Researcher: This site on the Bacteroidota transcriptional regulator MraZ mixes exposed hydrophobic side chains with charged ones, so a binder has to cover greasy patches while accommodating the charges around them. I am starting from a 93-residue minibinder.

The target is: MFTFIGDFACRTDAKGRVVFPSAFKKGLGEGDVRLVVRKDLFESCLVIYPFSVWEEELSRIRAKLNPYNREHNRFLRNFFRGSAEVSLDGNGRFLIPKRLMEQIDAAREVVLLGVDRCIEVWSKEVYDEEDLSREGLGDLAEKILGESGSGDEIR

The starting binder is: SEELRMKLEFFRIGAATDPERALRSMFREAAKNGELRELVEGLAEVVRDVAREEGPAAAEELMQEIRTVMEQEGFSPELIERIERRLRRAAAQ

In silico complex, binder last:
């Protein structure tokens, strides 16, 4: 069972490698250090899963899909597209593929946030704008919808 | 957009572990990209499928969850009513 707690400011090197926080390494224990990294479907962050946690998530999703349904197969292919398996090197670093970093508009500074069984990777700039996830949601939505002037009866 | 369609499909199959968070993300993305009509039509399809496959009570529960998210995000009452009318029409089909 994996439990990740805390947020850690980290910086990528020129190749995209990040030092895995020692606190999170303790959360891995001495077992499997295989990791999967993917873009979160809903948030502008990447998610790092221990491989066994990833397998559980995949099993849950597959249980909701019909393998003979063409649209479900297309969805599944797109869901896996861009995921990457990574591992810690001898210095406790791991590589975040540049393509994934670009998907969250991250420069070299990121925050690794423990979210129970997973770790989220946020660009530091986005992470420091923290109010959107807590108290500013209603104000932001009102601002955006009022400015967008969506067509139809939706505005 | 392909991204909104992916989110909608993930939501439609019931794979989202936090439906409120998923709905909030979709509404914010759609507003940002000018895709609110596309989102509402996608949600209408989900509501219709739920009504057909799980019954009208399940569809009502889903529509109430969607309303709650719109209220939390500060949508005007007039916009919420328009969206709900569309969803209820879909549930009846």
């Amino acid at each position: 069972m994996f439990t990740f707690i805390g947020d850690f400011a980290c910086r990528t090197d020129a190749k995209g490698r990040v030092v895995f926080p020692s606190a999170f390494k303790k959360g891995l224990g001495e077992g499997d250090v295989r990791l999967v990294v993917r873009k979160d479907l809903f948030e502008s962050c990447l998610v790092i899963y221990p491989f066994s946690v990833w397998e559980e998530e995949l099993s849950r999703i597959r249980a909701k899909l019909n393998p003979y349904n063409r649209e479900h197969n297309r969805f599944l292919r797109n869901f896996f597209r861009g995921s990457a398996e990574v591992s810690l090197d001898g210095n406790g670093r791991f590589l975040i593929p540049k393509r994934l970093m670009e998907q969250i508009d991250a420069a070299r500074e990121v925050v690794l946030l423990g979210v129970d069984r997973c770790i989220e990777v946020w660009s530091k700039e986005v992470y420091d704008e923290e109010d959107l996830s807590r108290e500013g949601l209603g104000d932001l939505a009102e601002k955006i919808l009022g400015e967008s002037g969506s067509g139809d009866e939706i505005r | 957009s392909e991204e909104l369609r992916m989110k909608l499909e993930f939501f439609r199959i019931g794979a989202a572990t936090d439906p409120e968070r998923a709905l909030r993300s979709m509404f914010r993305e759609a507003a940002k990209n000018g895709e609110l009509r596309e989102l509402v039509e996608g949600l209408a399809e989900v509501v219709r499928d739920v009504a057909r496959e799980e019954g009208p009570a399940a569809a009502e529960e889903l529509m109430q969850e969607i309303r709650t998210v719109m209220e939390q995000e500060g949508f005007s009452p007039e916009l919420i009513e328009r969206i709900e009318r569309r969803l209820r029409r879909a549930a009846a089909q």

Modeller: All structures and binding effects here come from prediction, not measurement. Each mutant is compared with the parent sequence, meaning the best design so far.

Researcher: Is Arg85→Lys in the binder likely to harm binding?

Modeller: No, it is predicted to be neutral. Neither side chain at this helix 5 position keeps a contact with the target, and the charge is conserved. Arg85 stays.

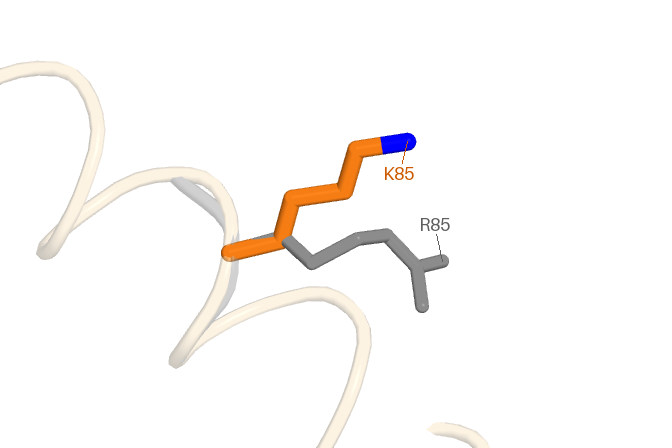
Arg85→Lys is shown with the old side chain gray and the new one orange; target residues, elsewhere blue, are too distant to draw. The close-ups each come from a single predicted structure, whose polar contacts are dashed; a bond that most other predictions lack is treated as absent in the text.

Researcher: Does Glu73→Leu leave binding unchanged?

Modeller: No, predicted binding rises sharply. In helix 4, glutamate only grazes target Leu137 and Gly138, whereas leucine rests against Leu137. Removing a charge beside that hydrophobic residue plausibly helps. Elsewhere, binder Glu9, Thr17 and Met26 gain contacts with target His72, Arg60 and Phe42, respectively, while binder Phe10 loses target Phe79. This mutant becomes the parent sequence.

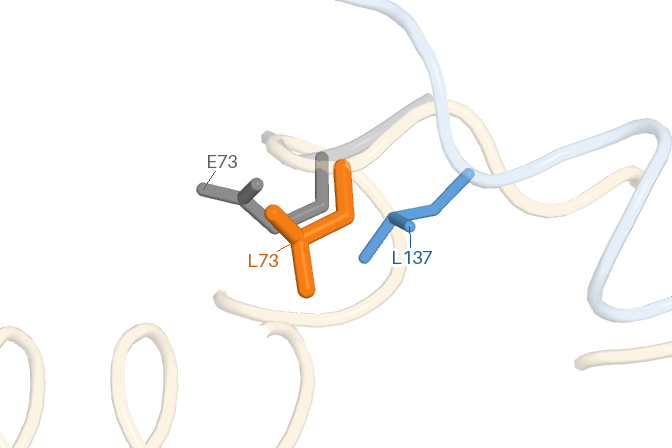
Glu73→Leu is shown beside target Leu137.

Researcher: Can I order Lys7→Phe without worrying about losing binding?

Modeller: No, binding is expected to drop steeply. Lys7 in helix 1 lies against target Leu41 and Phe42, and the mutant cannot be placed reliably on the target. Lysine's flexible hydrocarbon stem may fit where a rigid ring cannot. Lys7 stays.

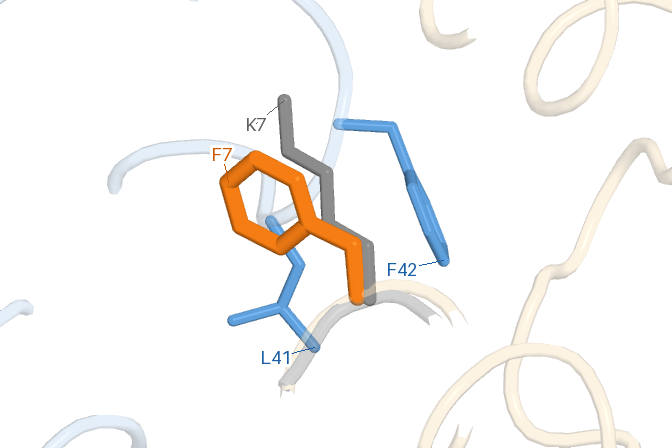
Lys7→Phe is shown with target Leu41 and Phe42.

Researcher: Is Arg82→Glu likely to be harmful?

Modeller: Yes, it is predicted to weaken binding. Arg82 in helix 5 forms a salt bridge with target Glu142, while glutamate holds no lasting contact. Binder Phe75 gains target Gly138, and binder Ala16 loses target Phe42. Breaking the charge pair is the likely cost, so Arg82 is kept.

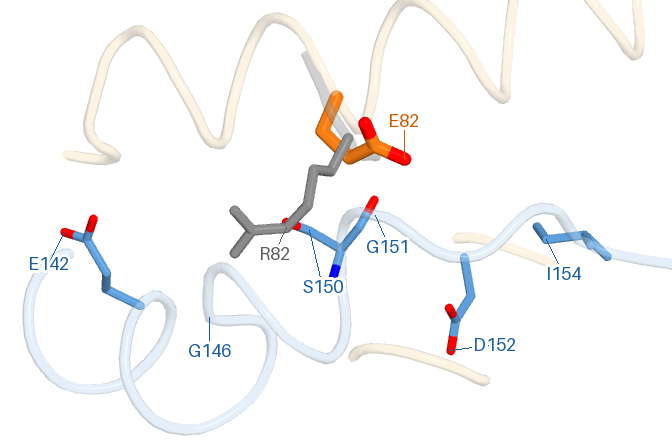
Arg82→Glu is shown with target residues including Glu142, Asp152 and Ile154.

Researcher: Does Ala31→Trp leave binding as it is?

Modeller: No, modelled binding falls a long way. Ala31 in helix 2 just brushes target Leu137 and Leu140. With tryptophan, no trustworthy bound arrangement emerges, perhaps because there is too little room for its ring system. Alanine stays.

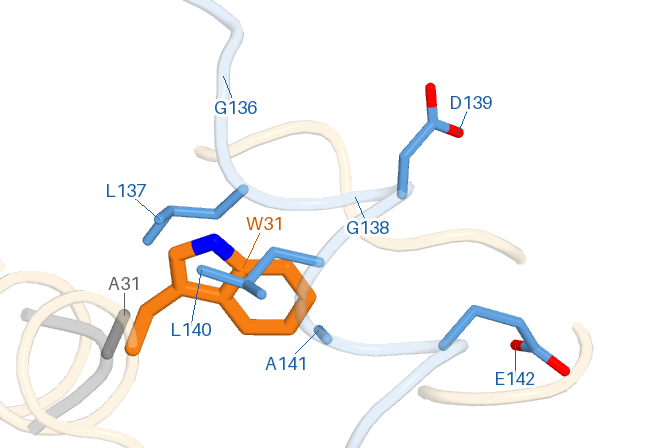
Ala31→Trp is overlaid on the parent's pose, beside target Gly136 through Glu142.

Researcher: Can I order Lys7→Trp without risking binding?

Modeller: No, a large loss is predicted. Lysine's packing against target Leu41 and Phe42 again gives way to an uncertain placement. As with phenylalanine, shape may matter more here than added hydrophobicity. The parent sequence stands.

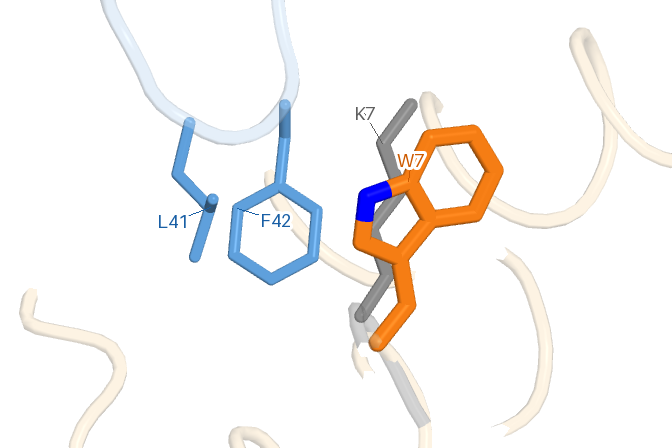
Lys7→Trp is shown with target Leu41 and Phe42.

Researcher: Is Leu73→Ser likely to hurt binding?

Modeller: No, it is predicted to help. Serine still touches target Leu137, and its backbone now hydrogen-bonds to that of target Gly138. Binder Phe75 also meets Gly138, and binder Arg28 gains a salt bridge with target Glu43. Both leucine and serine remove the original charge, but the smaller residue may let the backbones approach more closely. Ser73 enters the parent sequence.

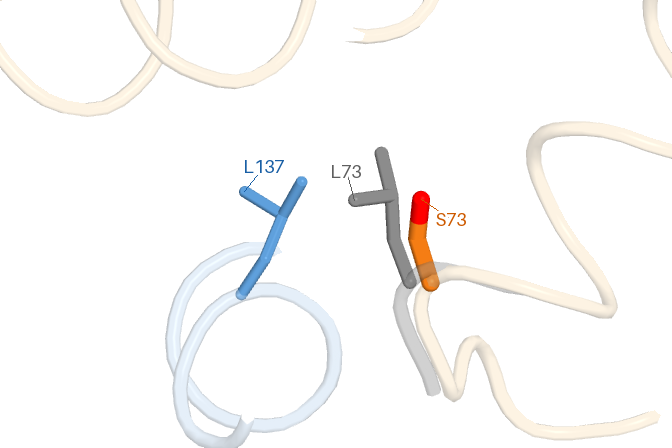
Leu73→Ser is shown beside target Leu137.

Researcher: On this parent sequence, does Lys7→Phe leave binding unchanged?

Modeller: No, computed binding again drops sharply. Lysine lies against target Leu41 and Phe42, while the mutant has no dependable binding geometry. Ser73 does not appear to make the ring acceptable, so Lys7 remains.

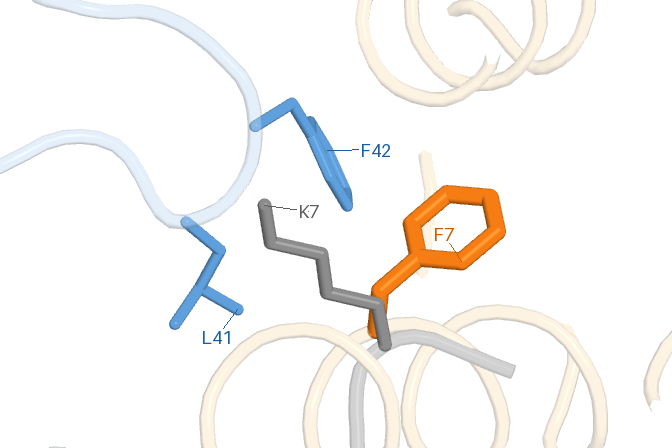
Lys7→Phe is shown near target Leu41 and Phe42.

Researcher: Can I order Met26→Gln without losing binding?

Modeller: Yes, binding is expected to hold steady. Both side chains reach from helix 2 to target Phe42, so glutamine's similar length may be enough despite its polar tip. With no clear gain, Met26 stays.

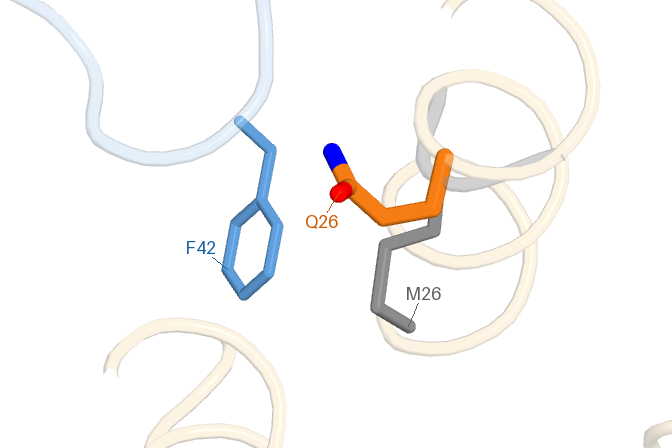
Met26→Gln is shown beside target Phe42.

Researcher: Is Ser25→Ala likely to be harmful?

Modeller: No, predicted binding improves. This helix 2 residue gives up a hydrogen bond to the backbone of target Phe42, but keeps its packing there and adds target Glu43. Binder Glu29 gains a hydrogen bond to target Ser44, and binder Arg89 to the backbone of target Arg155. Burying a hydroxyl means stripping away its water, a cost that serine's bond may not repay. Ala25 is carried forward.

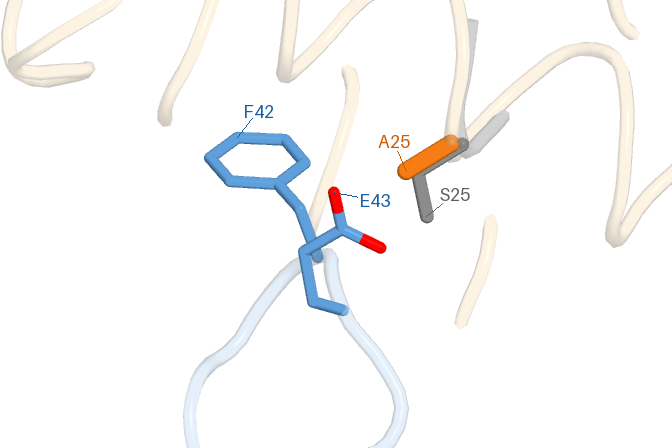
Ser25→Ala is shown with target Phe42 and Glu43.

Researcher: Does Glu2→Asp leave binding unchanged?

Modeller: Yes, it is predicted to be about the same. Glu2 in helix 1 forms a salt bridge with target Arg74 that the shorter aspartate does not maintain. This pair near the binder's end probably contributes little. Glu2 stays.

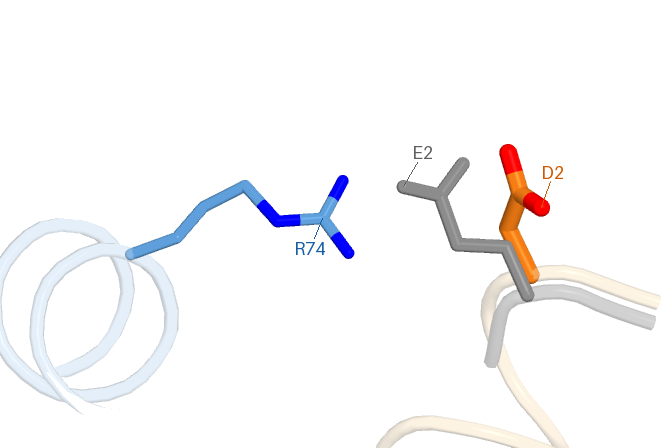
Glu2→Asp is shown with target Arg74.

Researcher: Can I order Glu9→Phe without worrying about binding?

Modeller: Yes, modelled binding holds. Glu9 in helix 1 touches and hydrogen-bonds to target His72, whereas phenylalanine nestles against target Leu65, His72 and Phe75. Binder Phe11, Ile13 and Gly14 gain contacts, but binder Lys7 loses target Leu41, and binder Phe10 loses target Phe42 and Ile61. The gains and losses seem to cancel, and Glu9 is kept.

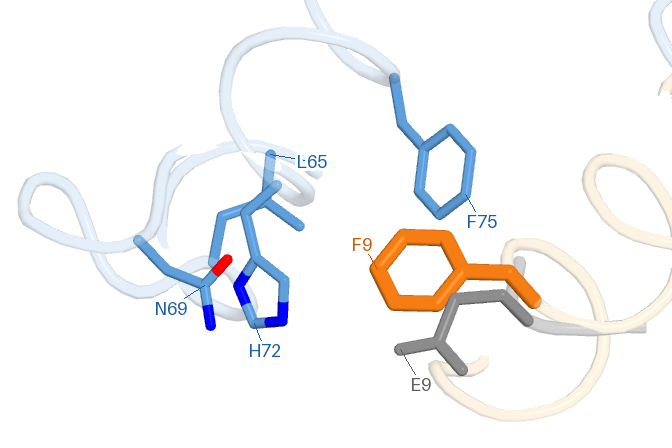
Glu9→Phe is shown with target Leu65, Asn69, His72 and Phe75.

Researcher: Is Glu71→Gln likely to damage binding?

Modeller: No, the prediction is neutral. Neither residue at this helix 4 position steadily engages the target, which probably explains why removing the charge matters little. Glu71 stays.

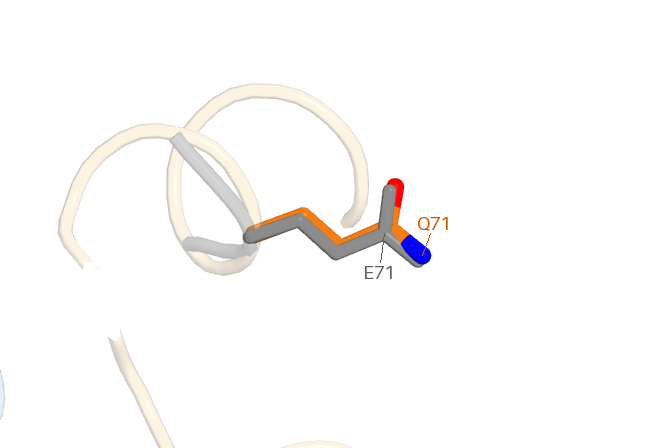
Glu71→Gln is shown with no target residue near enough to draw.

Researcher: Does Glu29→Asp leave binding where it is?

Modeller: Yes, predicted binding is essentially unchanged. Shortening this helix 2 side chain loses the hydrogen bond to target Ser44 and leaves only a glancing contact with target Phe42. That bond appears dispensable, though the parent sequence keeps Glu29.

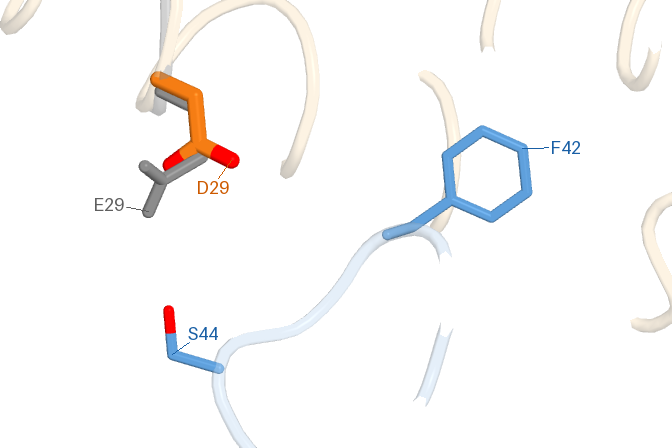
Glu29→Asp is shown with target Phe42 and Ser44.

Researcher: Can I order Gly14→Glu without sacrificing binding?

Modeller: No, binding is expected to fall heavily. This loop glycine only skims target Arg60 and Lys64. Glutamate reaches target Ile61 but brings its negative charge close to target Glu57. Binder Phe11 and Ile13 gain packing, while binder Glu2, Met6 and Lys7 lose target Arg74, Phe75 and Phe42, respectively. Repulsion may be responsible, as may the loss of glycine's backbone freedom. Gly14 stays.

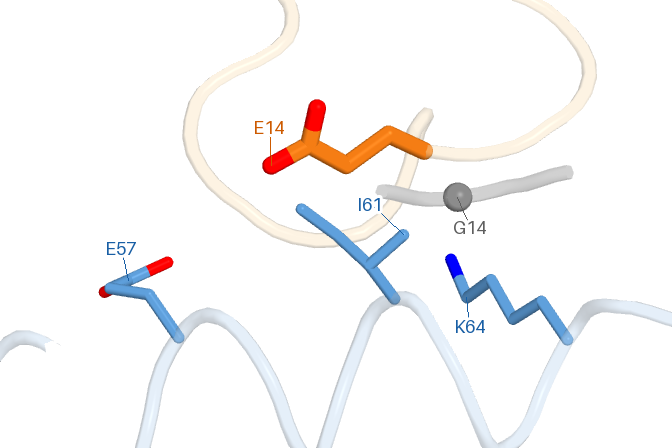
Gly14→Glu is shown with target Glu57, Ile61 and Lys64.

Researcher: Is Ile13→Asp likely to harm binding?

Modeller: Yes, the predicted harm is large. Ile13 in helix 1 leans on target Lys64, while aspartate instead hydrogen-bonds to target His72. Binder Lys7, Glu9 and Phe10 lose packing against target Leu41, His72 and Ile61, respectively. A short, charged side chain seems a poor substitute for a branched hydrocarbon here, even with a new hydrogen bond. Ile13 is kept.

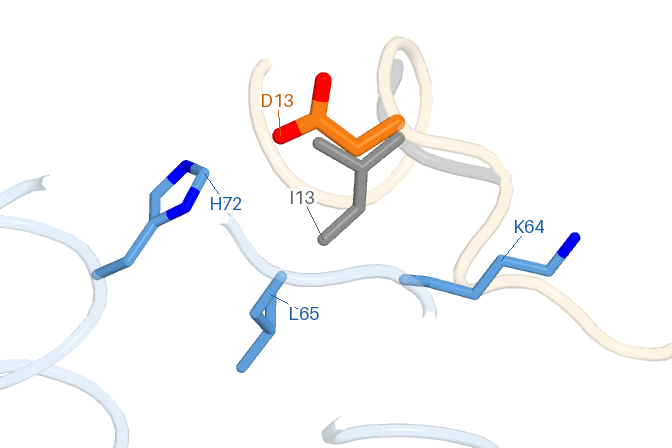
Ile13→Asp is shown with target Lys64, Leu65 and His72.

Researcher: Which design comes out best overall?

Modeller: It is the one carrying Ser25→Ala/Glu73→Ser, with position 73 reached by way of leucine. It is predicted to bind far better than the starting design, and its interface is modelled with confidence.

Its sequence is: SEELRMKLEFFRIGAATDPERALRAMFREAAKNGELRELVEGLAEVVRDVAREEGPAAAEELMQEIRTVMEQSGFSPELIERIERRLRRAAAQ

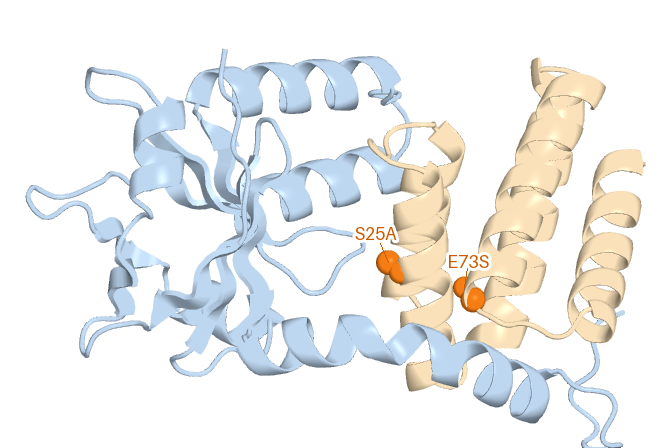
The whole complex shows the target in pale blue and the binder in pale orange, with the Ser25→Ala/Glu73→Ser side chains as orange spheres.

Researcher: What does this target want from a binder?

Modeller: The predictions favor close coverage of two hydrophobic regions. In one, binder Met6, Lys7 and Phe10 together cover target Leu41, Phe42, Ile61 and Phe75, with binder Ala22, Ala25 and Met26 also gathered around Phe42. In the other, binder Ala31, Leu36, Ser73, Phe75 and Leu79 line the target helix from Leu137 to Leu145. Arginines complement the surrounding acids: binder Arg21 and Arg28 pair with target Glu43, and binder Arg82 with target Glu147 in the final model.

Along the binder, the predictions favor flexible lysine at 7, hydrophobic isoleucine at 13, glycine at 14, alanine at 25 and 31, a small uncharged residue at 73 and a positive charge at 82. They argue against aromatic rings at 7, tryptophan at 31, and acids at 13, 14, 73 or 82. The conservative mutations at 2, 26, 29, 71 and 85 make little predicted difference, as does phenylalanine at 9, whose added contacts come with losses among its neighbours.